Interviewer: The target is a Hedgehog/Intein (Hint) domain-containing protein from Pseudooceanicola marinus: MHPEYAKSYPARNSSGARHAAVIPSDSTDLPVRPRALYVGTGGDLALRDAAGVVAIRRNVAAGTEIAFEAVRVMATGTTASDILAIW

The starting antibody Fv has heavy (HC) and light (LC) chains, each numbered sequentially: VH: QVQLQQSGPELVRPGVSVKISCKGSGYTFTTNLLHWVKQSHAKSLEWIGVFLPYNGSANYNQKFKGRATMTVDKSSSTAYMELARLTSEDSAIYYCARDDVDRRGSSGLAYWGQGTSVTVSS VL: DIVLTQSPASLAVSLGQRATISCRASESLLLFGNNVLNWFQQKPGQPPKLLISAASNLESGVPARFIGSGSGTDFSLNIHPVEEDDTAMYFCQQSKKTPYTFGGGTKLEIK

Designer: Every structure and outcome here is computed, and none is measured.

Interviewer: What does HC Val50→Pro + HC Ser106→Gly do?

Designer: The pair is predicted to be tolerated, without benefit, so the parent sequence stays. In CDR-H3, the Gly106 backbone gains a hydrogen bond to target Arg72, but LC contacts with target Ile23 and Thr28 disappear, perhaps offsetting it. HC position 50 remains peripheral.

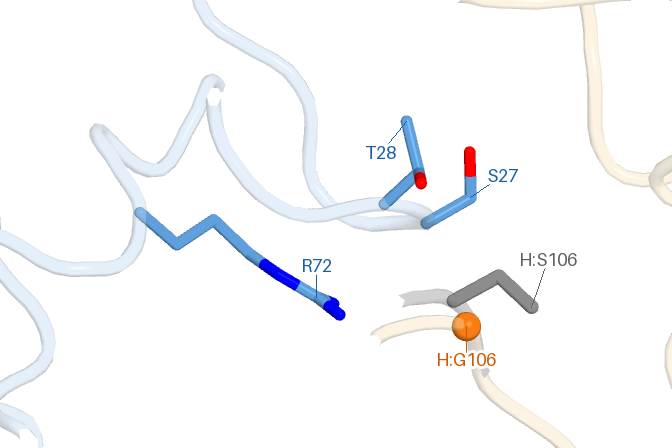
HC Ser106→Gly beside target Ser27, Thr28 and Arg72, with the old side chain gray, the new orange and the target blue. Each close-up shows one of several predicted models, with close polar atoms joined by dashes; the text follows the consensus of the predictions, so the two can differ.

Interviewer: And LC Ser95→Leu, in CDR-L3?

Designer: It is predicted to improve binding and joins the parent sequence. The backbone hydrogen bond to target Ser27 persists, while serine's side-chain bond gives way to leucine packing. LC Tyr100 also settles against target Asp26. A snug fit apparently outweighs the hydroxyl.

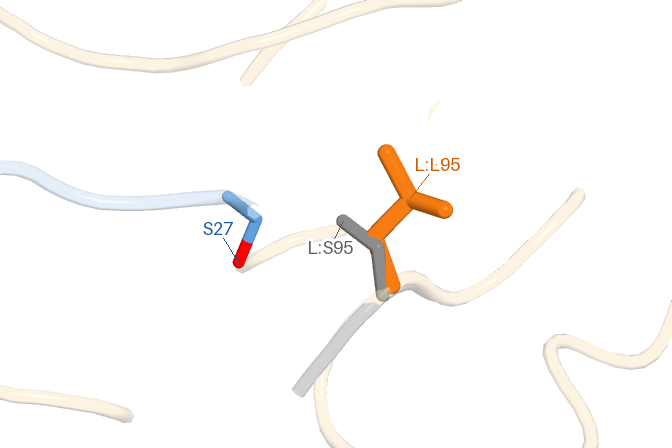
LC Ser95→Leu beside target Ser27.

Interviewer: What about HC Ser107→Asn + LC Tyr100→Trp?

Designer: That variant ranks worse. Asparagine keeps the hydrogen bond to target Arg72, but the backbone pairings of HC 107 with target Ser27 and HC Gly105 with target Asp29 vanish. Tryptophan, lacking tyrosine's hydroxyl, loses the hydrogen bond to target Asp26. Either mutation could be responsible.

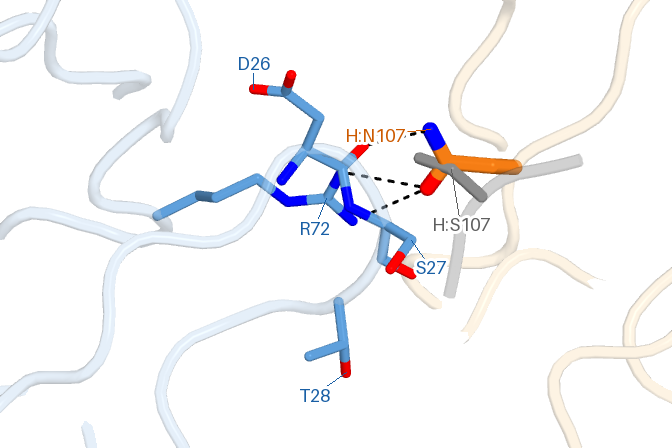
HC Ser107→Asn near target Asp26, Ser27 and Arg72.

Interviewer: HC Leu33→His + HC Asn59→Tyr?

Designer: This is predicted to be severely damaging, and the antibody cannot be placed reliably. In the parent sequence, CDR-H1 Leu33 rests against target Asp26, Met74 and Thr76, and CDR-H2 Asn59 hydrogen-bonds to that threonine. Rings may fit poorly there, but the new contacts are unknown.

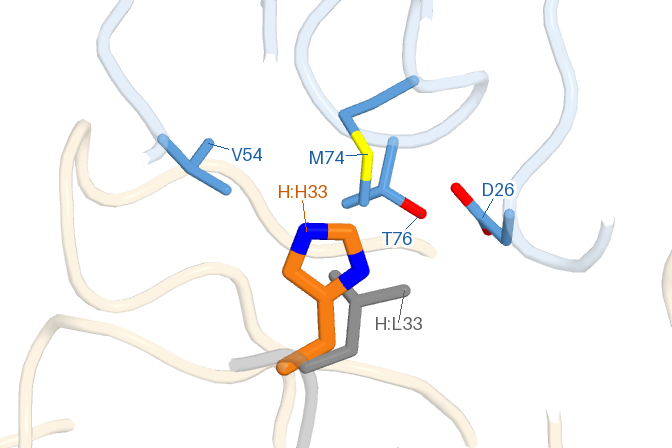
HC Leu33→His laid onto the parent pose, near target Asp26, Met74 and Thr76.

Interviewer: How does HC Asn55→Met + HC Asn59→Thr fare?

Designer: It is a poorer predicted binder. Met55 retains contact with target Ile56, and its backbone bonds to target Arg58. However, the shorter Thr59 loses the hydrogen bond to target Thr76, and HC Tyr54 leaves target Ile56. These CDR-H2 losses may outweigh the gain.

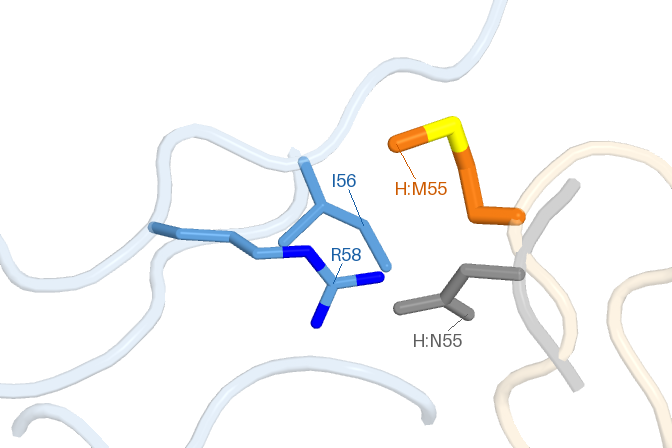
HC Asn55→Met beside target Ile56 and Arg58.

Interviewer: And HC Ala58→Val + HC Gly105→Leu?

Designer: The modelled interface deteriorates. Position 58 only grazes target Thr76 either way. Leu105 keeps the backbone pairing with target Asp29 but loses glycine's backbone bond to target Arg72. Glycine's flexibility may help CDR-H3, although its effect is not isolated.

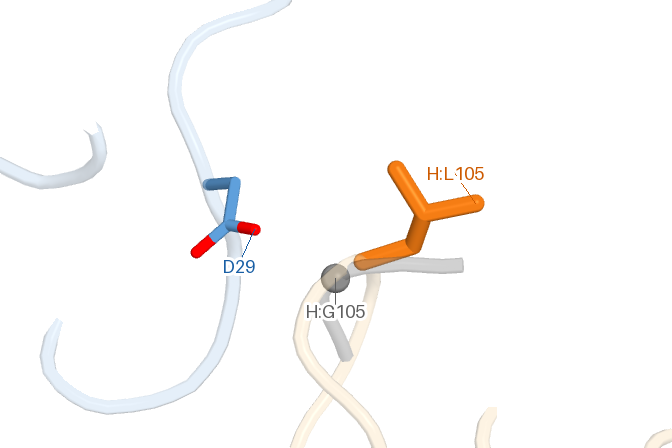
HC Gly105→Leu beside target Asp29.

Interviewer: What follows from HC Val101→Thr + LC Leu95→Asp?

Designer: The variant ranks far worse. Thr101 gains contact with target Arg48 and Asp95 still engages target Ser27, while LC Tyr100 loses its packing against target Asp26. These changes hardly explain such a drop. Repulsion between the new carboxylate and target Asp26 is one possibility.

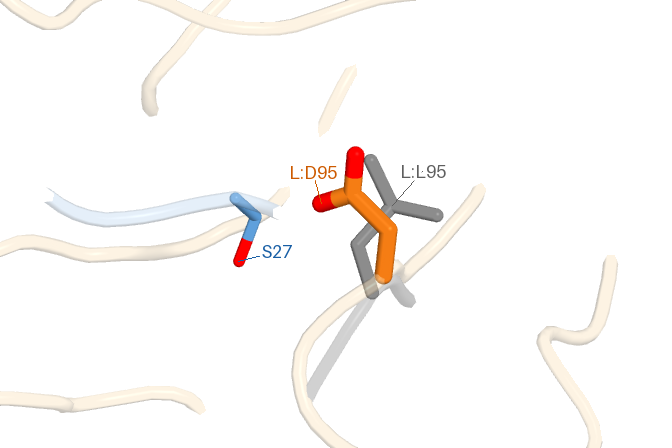
LC Leu95→Asp beside target Ser27.

Interviewer: HC Ser107→Tyr alone?

Designer: It is predicted to impair binding greatly. Tyrosine lies against target Arg72 instead of hydrogen-bonding to it, and CDR-H3 loses its backbone pairings with target Ser27 and Asp29. The bulky ring probably pushes the loops apart.

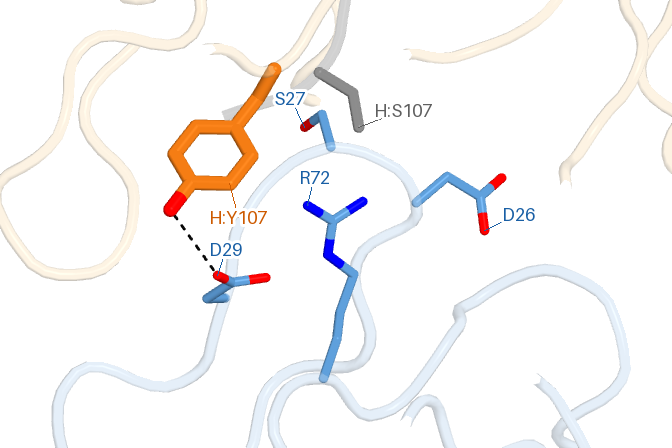
HC Ser107→Tyr near target Ser27, Asp29 and Arg72.

Interviewer: What about HC Val50→Ile, in CDR-H2?

Designer: It ranks worse. Valine scarcely reaches target Asp26, whereas isoleucine presses against it, and LC Tyr100 loses its hydrogen bond and packing there. The extra carbon seems to crowd out the aspartate's polar partner.

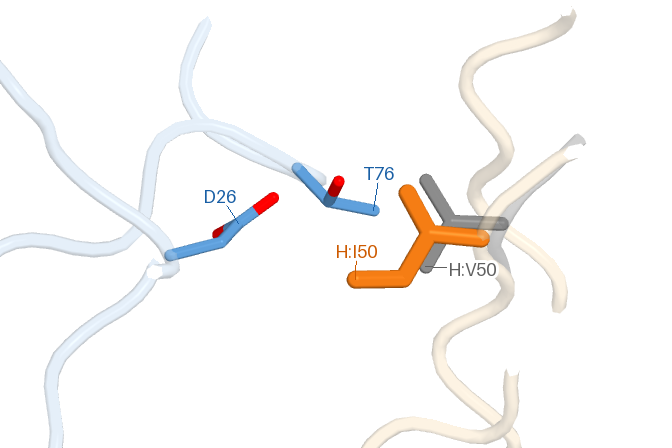
HC Val50→Ile beside target Asp26 and Thr76.

Interviewer: HC Tyr54→Met + HC Val101→Gly?

Designer: Together they are predicted to be damaging. Tyr54 covers Ala55 and Ile56 on a target strand, while methionine merely brushes neighbouring Val54. HC position 101 has little contact before or after, so losing the broad ring is the likelier cause.

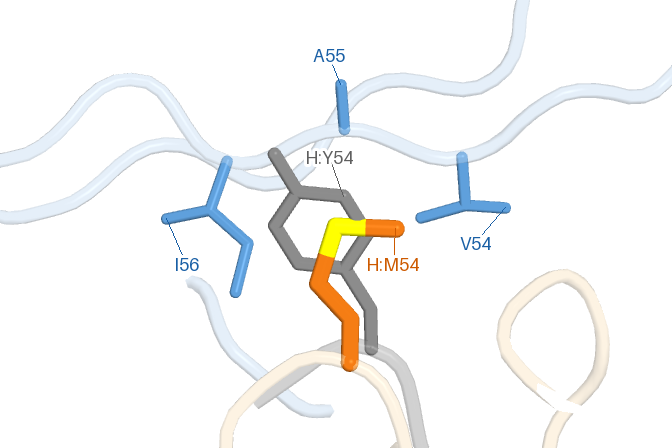
HC Tyr54→Met beside target Val54, Ala55 and Ile56.

Interviewer: And LC Phe32→Leu, in CDR-L1?

Designer: Predicted binding is essentially unchanged, and the parent sequence keeps phenylalanine. Leucine preserves contact with target Ile23 and Pro31 and adds Thr28, suggesting that this packing does not require a ring.

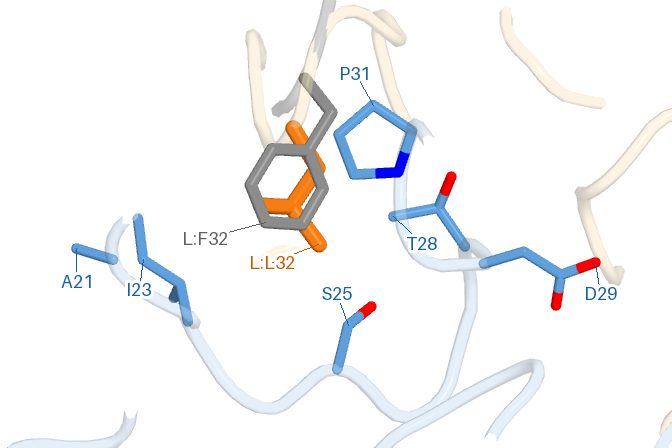
LC Phe32→Leu near target Ile23, Thr28 and Pro31.

Interviewer: What does HC Val50→Leu + HC Ser107→Asn give?

Designer: A much poorer predicted binder. Leu50 reaches target Thr76, but the CDR-H3 backbone pairings with target Ser27 and Asp29 disappear, as in the earlier Asn107 variant. LC Leu95 also loses its packing against target Ser27. Bulk at HC 50 may compound the disturbance.

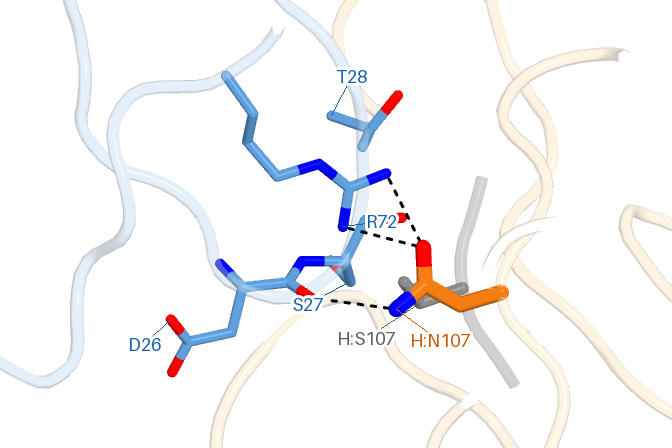
HC Ser107→Asn among target Asp26, Ser27, Thr28 and Arg72.

Interviewer: HC Ser107→Asp + LC Phe32→His?

Designer: The modelled interface improves, and both enter the parent sequence. Asp107 keeps the backbone pairing with target Ser27 and forms salt bridges with target Arg48 and Arg72, which the similarly sized but neutral asparagine cannot. His32 retains phenylalanine's packing and adds hydrogen bonds to the target backbone at Ile23 and Asp29. Either or both could supply the gain.

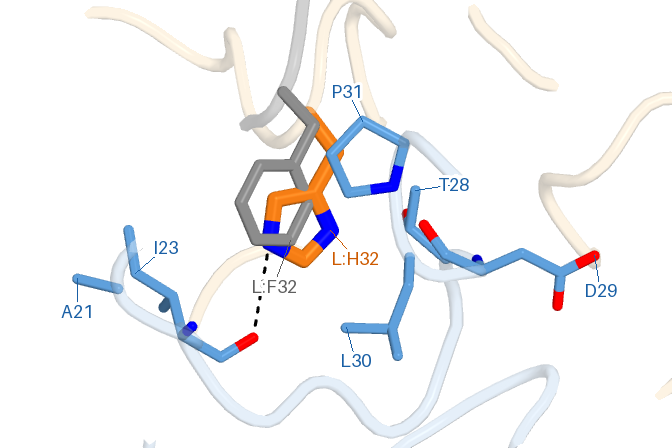
LC Phe32→His near target Ile23, Asp29 and Pro31.

Interviewer: How about HC Val50→Ser + LC Leu31→Phe?

Designer: The pair is predicted to be advantageous and is carried forward. The small Ser50 hydrogen-bonds to target Thr76, as HC Asn59 ceases to. Phe31 extends leucine's contact with target Ile23 across Ser25 and Thr28, although LC His32 loses its bond to Ile23. HC Thr31 also pairs with the backbone of target Val54. The mutations' contributions cannot be separated.

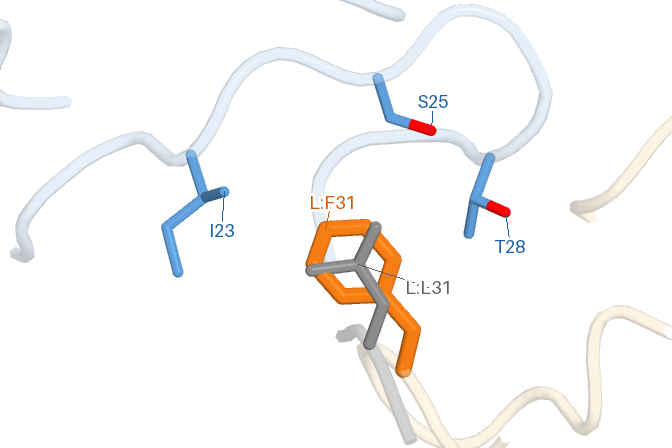
LC Leu31→Phe beside target Ile23, Ser25 and Thr28.

Interviewer: HC Phe51→Tyr?

Designer: It ranks worse. Either ring at this CDR-H2 position has only marginal contact with target Thr76, so the contacts offer no explanation.

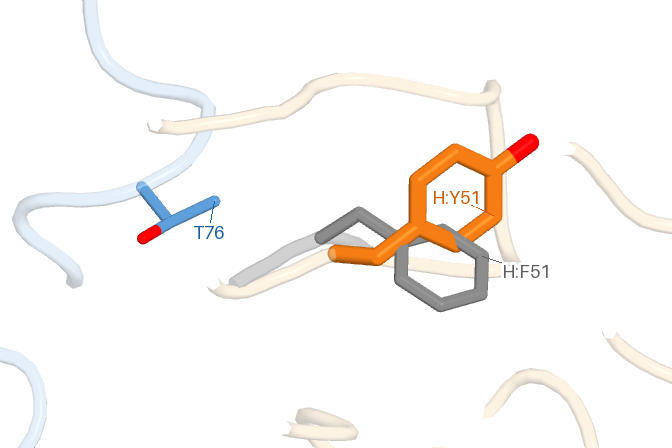
HC Phe51→Tyr near target Thr76.

Interviewer: And LC Asn34→Tyr?

Designer: It is predicted to be neutral and is not kept. Both side chains lean on target Thr28 from CDR-L1, and a hydrogen bond gained between LC His32 and the backbone of target Asp29 brings no evident benefit.

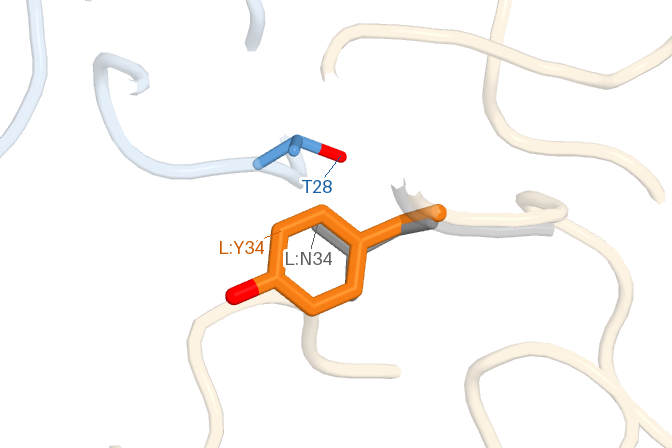
LC Asn34→Tyr beside target Thr28.

Interviewer: What about HC Ser50→Tyr + LC Val36→Ile?

Designer: That variant ranks far worse, with no dependable binding arrangement. In the parent sequence, Ser50 bonds to target Thr76, while Val36 only skims target Ser27 and Thr28. Crowding by tyrosine would fit the other enlargements at HC 50, though Ile36 may contribute.

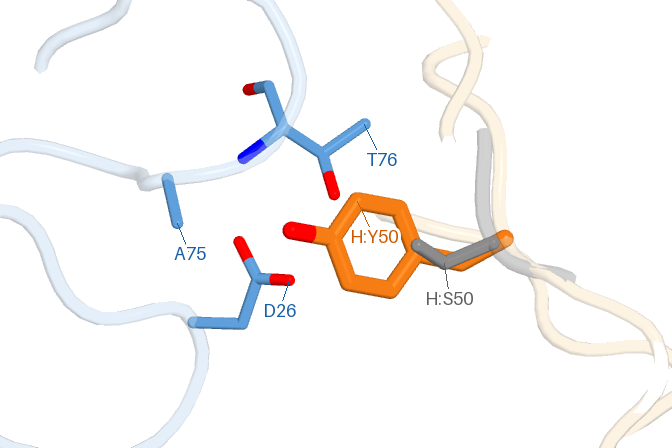
HC Ser50→Tyr laid onto the parent pose, near target Asp26, Ala75 and Thr76.

Interviewer: Which design is best overall?

Designer: The one carrying HC Val50→Ser + HC Ser107→Asp + LC Leu31→Phe + LC Phe32→His + LC Ser95→Leu. It ranks far better than the start, with a confidently modelled interface: VH: QVQLQQSGPELVRPGVSVKISCKGSGYTFTTNLLHWVKQSHAKSLEWIGSFLPYNGSANYNQKFKGRATMTVDKSSSTAYMELARLTSEDSAIYYCARDDVDRRGSDGLAYWGQGTSVTVSS VL: DIVLTQSPASLAVSLGQRATISCRASESLLFHGNNVLNWFQQKPGQPPKLLISAASNLESGVPARFIGSGSGTDFSLNIHPVEEDDTAMYFCQQLKKTPYTFGGGTKLEIK

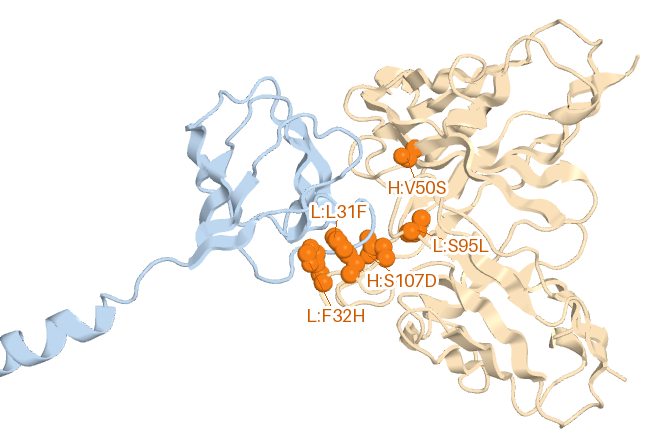
The final complex, with the target pale blue, the antibody pale orange and mutated side chains as orange spheres.

Interviewer: What does this target want from a binder?

Designer: The predictions favor a close grip on the target loop from Ile23 to Pro31. That means backbone pairing through HC Gly105 and HC 107, with a compact acid at 107 facing target Arg48 and Arg72. The LC supplies leucine at 95 against target Ser27, tyrosine at 100 bonding to target Asp26, and packing side chains at 31 and 32, phenylalanine and histidine in the best design.

Near target Thr76, they favor a small residue such as serine at HC 50 and keeping HC Leu33, while hydrophobic HC Leu52 and aromatic HC Tyr54 cover the target strand from Val54 to Ile56. They disfavor bulk at HC 50 and tyrosine at HC 107. Judging only from paired mutations, they also disfavor asparagine at HC 107, an acid at LC 95 and losing the HC Tyr54 ring.